# Side-chain substitutions in a nanobody against a YozE SAM-like domain

## Starting design

The target is a bacterial YozE SAM-like domain-containing protein, and the binder is a 126-residue nanobody (VHH). All structures, and all judgments of whether a substitution strengthens, weakens or preserves binding, are computed rather than measured.

Target sequence: MSFYRFMKNFEGEKSHFGDLFEGMKDINFPENITTPREIMEKFQHWLQEPSLHDTIQDAIKQYQNK

Starting nanobody: QVQLVESGGGLVQAGGSLRLSCAASGRTSSIYSMGWFRQAPGKEREIVGAISSLGFITYYADSVRGRVTISRDYAQNTVYLQMNSLKPEDTAVYYCAASTEWDIEGDEFAESVDYWGQGTQVTVSS

A model of the two together, with the target as the first chain:
């Protein structure tokens, strides 16, 4: 399951993950990425912002542990 | 406790632009949505717009849609209201608002507000 499909489960949720998924749609996040390295590369500049960084890292951690 | 401090209000000519700022301080990690309200003399306070905590979900009232933009500066913990093409009917006290709930639409957000700023006056002359 790709990271995009995993995060799509939060679409419409009133949560940080729901918020992040809207951001992923805005940047046309690839629907076929599966590795943490590729995920972090796509989020690149967002990882410089503390609240976005923490949310992205939490999402990757949950993706890896599903 | 969260404190909200508005700035950037003032007098502007019709057709002009103004940017309001709302700096949040205190225990802001519990804030899920922030927004702007305004109240003109003799009128009810009305929502202008709102933004989610990460900044990807926004709402704008119909009366201002297309003329305002809400944005966020994560490093300064600040939310902005950029207002363009200002009209005399935009004259009001503008209030920053924050909620610990995830409601950003209209009446639901208004009912969920936990913290209000002091307000900043915007006056648009003809």

Residues are numbered sequentially along each chain, without an antibody numbering scheme.

The nanobody's CDR2 loop lies against a helical face of the target. Its L54 contacts target H16, D19, L20, S51, L52 and T55, while its F56 contacts target D19, E22, G23, W46 and L52. Both form backbone hydrogen bonds to target D19. Binder S52 also hydrogen-bonds to D19, binder S53 hydrogen-bonds to target H16, and binder I57 rests on target D19 and E22.

In CDR1, Y32 touches target H16, and framework Y74 meets target E49 and L52. In CDR3, W102 covers target K14, S15, H16 and D19, and D103 forms a salt bridge with K14.

## CDR2 around position 55

The first mutant combines G to T at position 55 with F to R at position 56. Set against the starting design, its predicted binding is far inferior. Binder G55 originally grazes target D19, and F56 sits against a patch that includes target W46 and L52. The mutant cannot be placed reliably, so its new contacts are unknown. Either the branched threonine or the loss of the aromatic ring could be responsible.

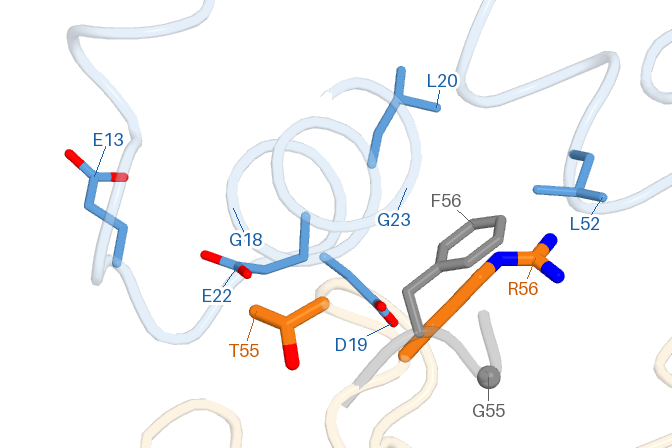
G to T at position 55 and F to R at position 56 are laid onto the earlier pose near target D19, E22 and L52, with old side chains gray, new ones orange and target residues blue. These views use one predicted model apiece and draw its polar contacts as dashes; some don't hold up in repeat predictions, and the text doesn't count them.

The next mutant carries S to G at position 53 and G to F at position 55. The predicted call is a large reduction in binding, and no dependable pose emerges. Glycine removes the hydroxyl available to target H16, while phenylalanine adds a bulky ring beside target D19. The two effects cannot be separated.

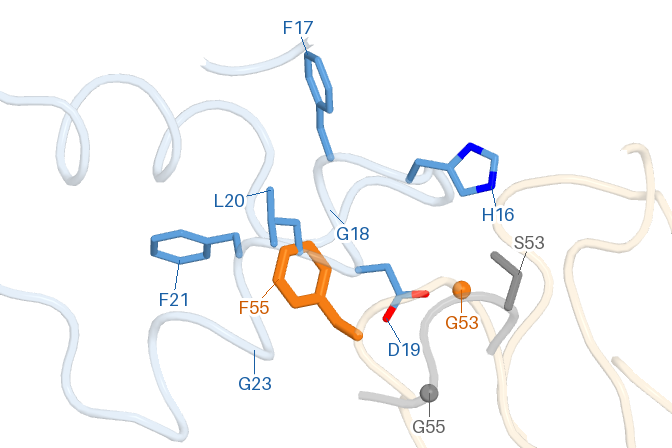
S to G at position 53 and G to F at position 55 are overlaid on the earlier pose near target H16 and D19.

## The CDR1 and CDR3 contacts

With S to A at position 33 and W to Y at position 102, predicted binding moves in neither direction. Binder position 33 has no persistent target contact as either residue. Y102 keeps the tryptophan's contacts with target K14, S15, H16 and D19 and adds a hydrogen bond to D19. A smaller aromatic ring therefore appears sufficient, although the pair gives no net gain and is not retained.

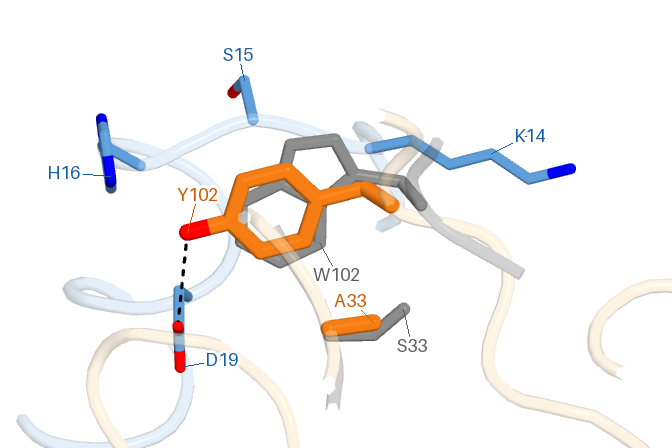
The mutant with S to A at position 33 and W to Y at position 102 is shown with target K14, S15, H16 and D19.

Y to S at position 32, together with S to A at position 33, is classed as neutral for predicted affinity. Serine loses the tyrosine's contact with target H16, and A33 again makes no steady contact. This suggests that the ring at binder position 32 contributes little. The starting design remains the best design so far.

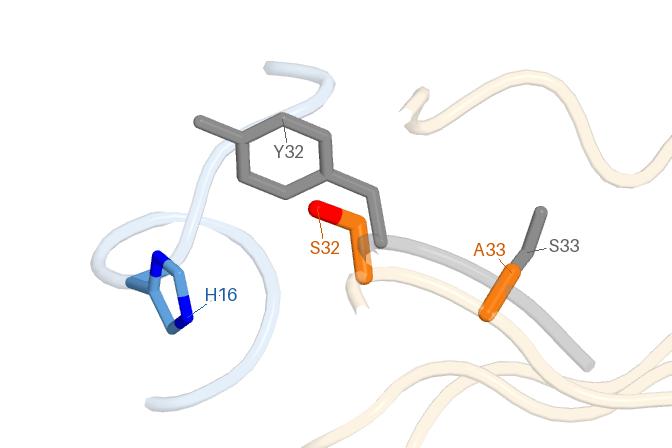
Y to S at position 32 and S to A at position 33 are shown with target H16.

For W to K at position 102 alone, modelled affinity appears lower than that of the best design so far. The ring's contacts with target K14, S15, H16 and D19 give way to an uncertain placement. Since tyrosine is tolerated, this patch probably favors a flat aromatic surface, and a lysine may also be repelled by target K14.

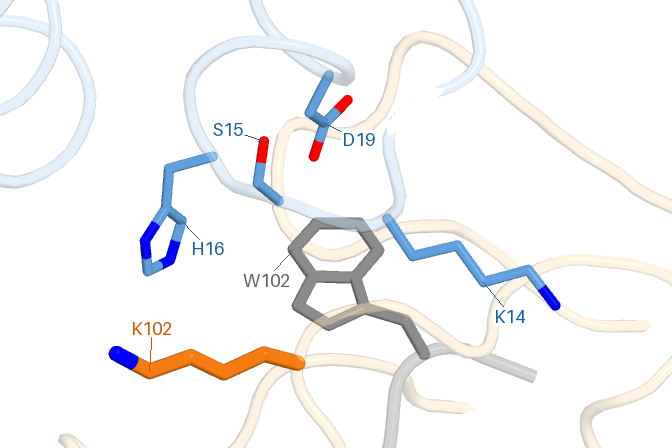
W to K at position 102 is superimposed on the earlier pose beside target K14, S15, H16 and D19.

## CDR2 against the target helices

The mutant with L to I at position 54 is compared with the best design so far, and its predicted binding is much weaker. Leucine fits among target H16, L20, S51, L52 and T55 while its backbone bonds to D19, whereas the isoleucine mutant has no well-defined pose. The two side chains are similar in size and hydrophobicity, so shape is the likely cause: isoleucine branches closer to the backbone.

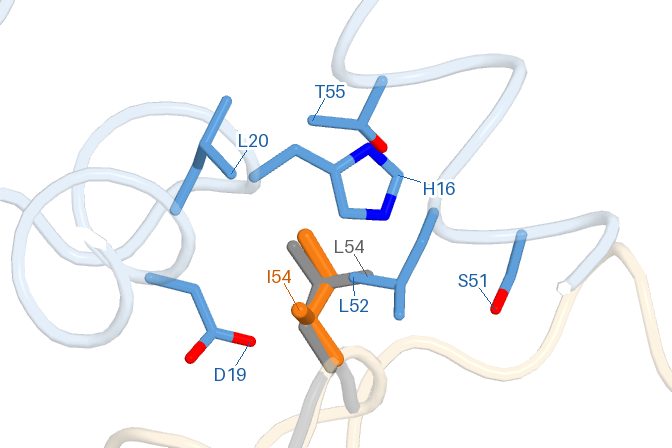
L to I at position 54 is shown among target H16, D19, L20, S51, L52 and T55.

For Y to F at position 32 with F to Y at position 56, the prediction is reduced binding. The original rings contact target H16 and the W46 patch, respectively, but neither replacement can be located with confidence. Because binder position 32 tolerates serine, the added hydroxyl at 56 is the more plausible cause, although it is not tested alone.

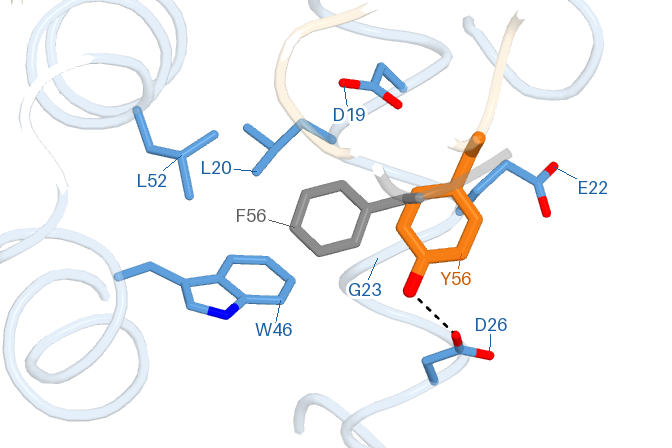
F to Y at position 56 is shown near target D19, E22, G23, W46 and L52.

Combining L to N at position 54 with W to Q at position 102 sends predicted binding sharply downward. Polar amides replace both the leucine against target L20 and L52 and the ring over target K14 to H16. The mutant adopts no reliable binding geometry, possibly because it has less nonpolar surface to bury.

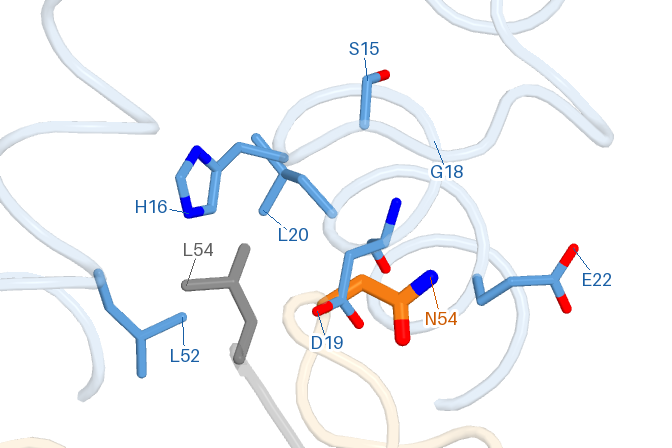
L to N at position 54 is laid onto the earlier pose near target H16, D19, L20 and L52.

On its own, L to N at position 54 is rated strongly affinity-reducing in the prediction, again without a trustworthy pose. This substitution is thus enough to produce a large loss, leaving the effect of glutamine at 102 unresolved. Asparagine branches at the same atom as leucine but is polar. Together with the isoleucine result, this suggests that the site beside target L20 and L52 needs both leucine's shape and its hydrophobicity.

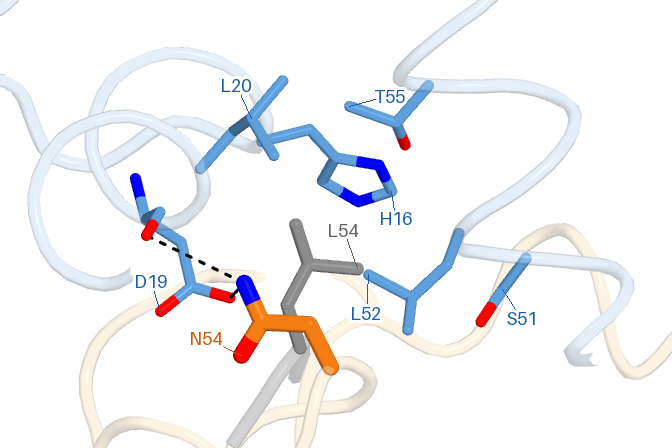
L to N at position 54 is shown among target H16, D19, L20, S51, L52 and T55.

## CDR1 beside target H16

With Y to K at position 32, computed affinity appears higher than that of the best design so far. Lysine rests against target H16, as tyrosine does, so the contacts do not explain the gain. Long-range attraction to the target's acidic residues is one possibility. K32 is carried forward, and this mutant becomes the best design so far.

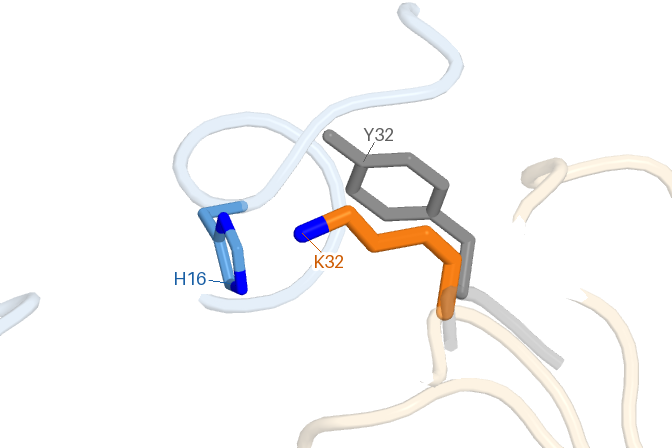
Y to K at position 32 is shown beside target H16.

## The loops around target D19 and K14

The mutant pairing F to V at position 56 with D to L at position 103 is far inferior in predicted binding to the K32 design. Valine offers much less surface than the ring that reaches target G23, W46 and L52, and leucine cannot form the aspartate's salt bridge with target K14. The resulting pose is unresolved, and either loss could contribute.

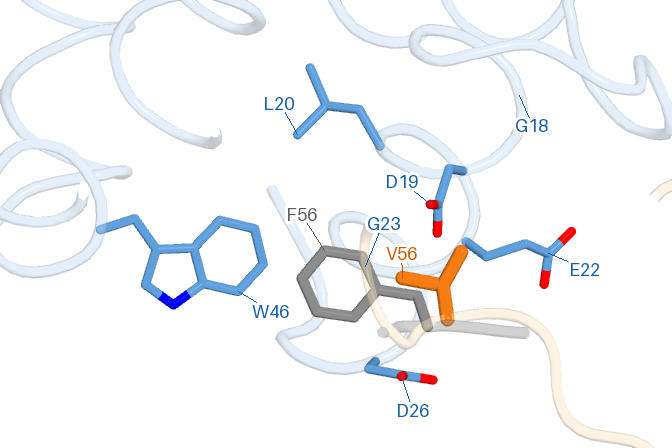
F to V at position 56 is overlaid on the earlier pose near target D19, E22, G23 and W46.

For S to T at position 52 with F to L at position 56, the predicted call is much weaker binding, with no credible placement. Threonine keeps a hydroxyl but adds a methyl group where binder S52 hydrogen-bonds to target D19. Leucine keeps hydrophobicity but lacks the flat face that F56 presents to the W46 patch. Both substitutions are conservative, which suggests a close fit at one or both sites.

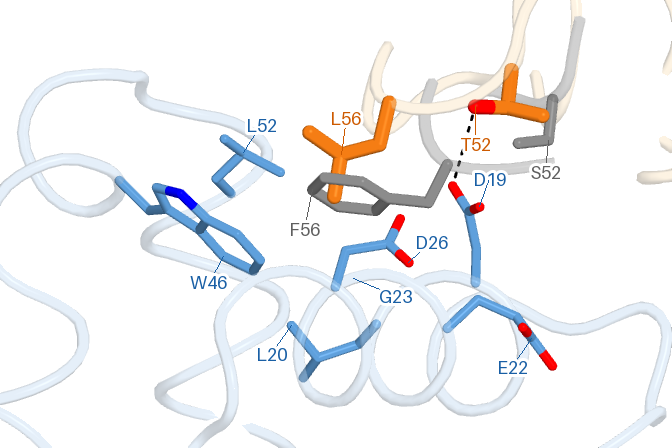
S to T at position 52 and F to L at position 56 are shown near target D19, E22, W46 and L52.

G to L at position 55 alone drives predicted binding steeply down. Glycine only brushes target D19, yet its replacement leaves the complex poorly defined. Glycine may permit a backbone conformation that positions binder L54 and F56, or there may be no room for a side chain. Either explanation also fits the earlier mutants with threonine and phenylalanine here.

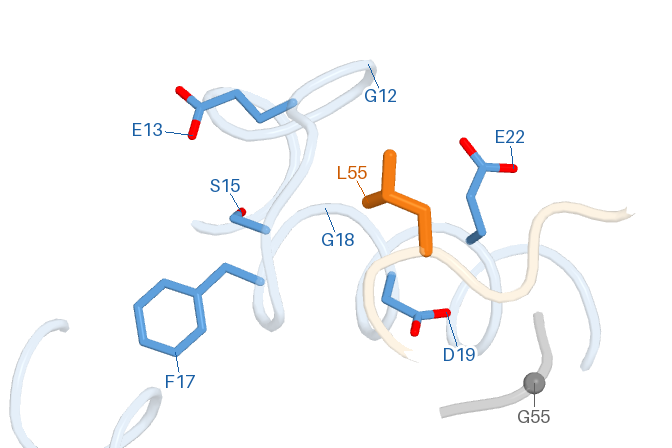
G to L at position 55 is superimposed on the earlier pose near target S15, G18, D19 and E22.

W to Y at position 102 with D to E at position 103 is classed as affinity-enhancing in the model. Y102 again preserves the contacts with target K14, S15, H16 and D19 and adds a hydrogen bond to D19, while E103 maintains the salt bridge with K14. The longer glutamate may reach the lysine more comfortably. However, it is never tested alone, and the earlier neutral Y102 mutant had a different background, so the gain belongs to the pair. Both join K32 in the best design so far.

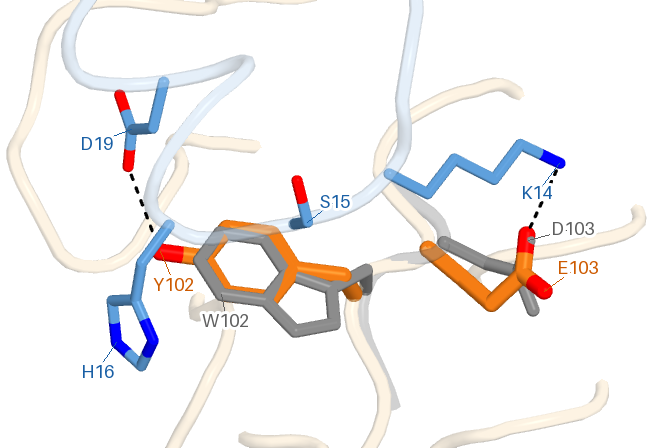
W to Y at position 102 and D to E at position 103 are shown with target K14, S15, H16 and D19.

With S to N at position 53 and T to K at position 58, predicted affinity appears higher than that of the best design so far. In that design, binder S53 only lightly touches target H16 and D19, and N53 retains just a marginal contact with D19. Neither residue at binder position 58 engages the target consistently. The contacts do not account for the improvement, and both substitutions are carried forward.

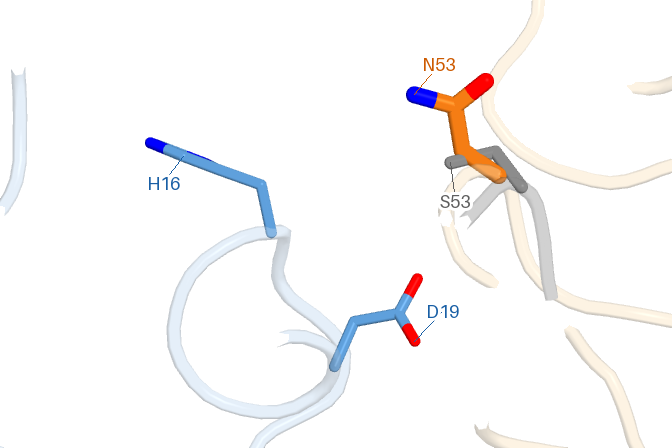
S to N at position 53 is shown near target H16 and D19.

The mutant with S to I at position 52 and I to F at position 57 is set against this updated design, and its predicted binding is far weaker. Isoleucine cannot make the serine's side-chain hydrogen bond to target D19, and phenylalanine adds bulk where binder I57 rests on target D19 and E22. No reliable pose is available to distinguish these effects, and neither substitution is kept.

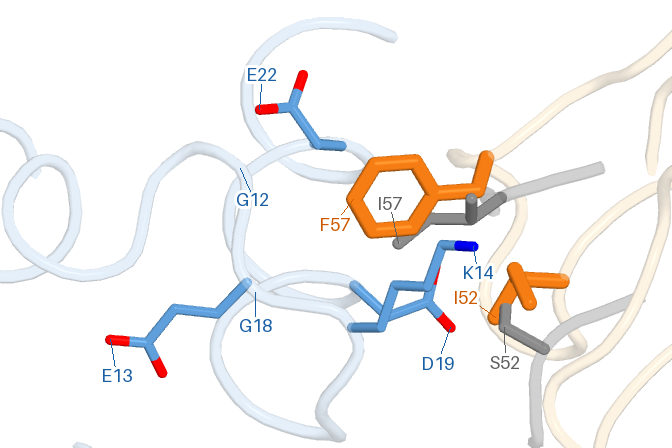
S to I at position 52 and I to F at position 57 are laid onto the earlier pose near target G18, D19 and E22.

## The final interface

The best design overall carries Y to K at position 32, S to N at 53, T to K at 58, W to Y at 102 and D to E at 103. Its predicted binding is far better than that of the starting design, and its interface is modelled with moderate confidence.

Final nanobody: QVQLVESGGGLVQAGGSLRLSCAASGRTSSIKSMGWFRQAPGKEREIVGAISNLGFIKYYADSVRGRVTISRDYAQNTVYLQMNSLKPEDTAVYYCAASTEYEIEGDEFAESVDYWGQGTQVTVSS

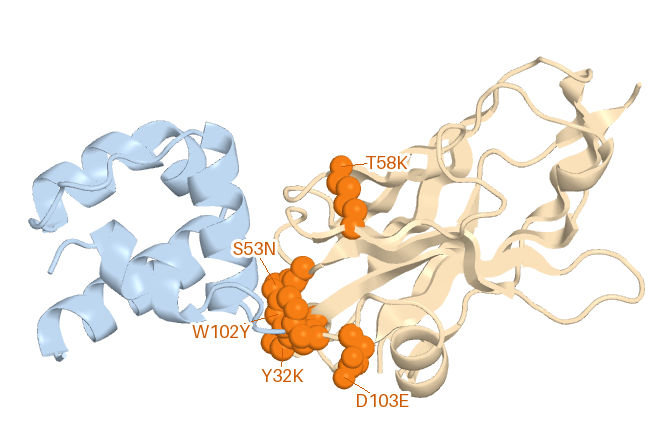
The final complex is shown with the target pale blue, the binder pale orange and the side chains that differ from the start as orange spheres.

The predictions favor a CDR2 that fits closely around target D19 and reaches the nonpolar surface of target L20, W46 and L52. The clearest preferences, each supported by single substitutions, are leucine at binder position 54 and glycine at 55. Phenylalanine at 56, serine at 52 and isoleucine at 57 also appear worth keeping, although they are altered only in pairs. Framework Y74 remains against target E49 and L52 and is untested.

In CDR3, the predictions favor an aromatic ring at 102 and an acidic side chain at 103. In the final model, Y102 hydrogen-bonds to target D19, and both E103 and the unchanged E108 form salt bridges with target K14. At the periphery, lysine at 32 and the pairing of N53 with K58 are favored, though none is a main contact in the final model.

The changes to avoid, on these predictions, are isoleucine or a polar residue at 54, a side chain at 55, lysine at 102 and, less certainly, replacement of F56 or added bulk at 52.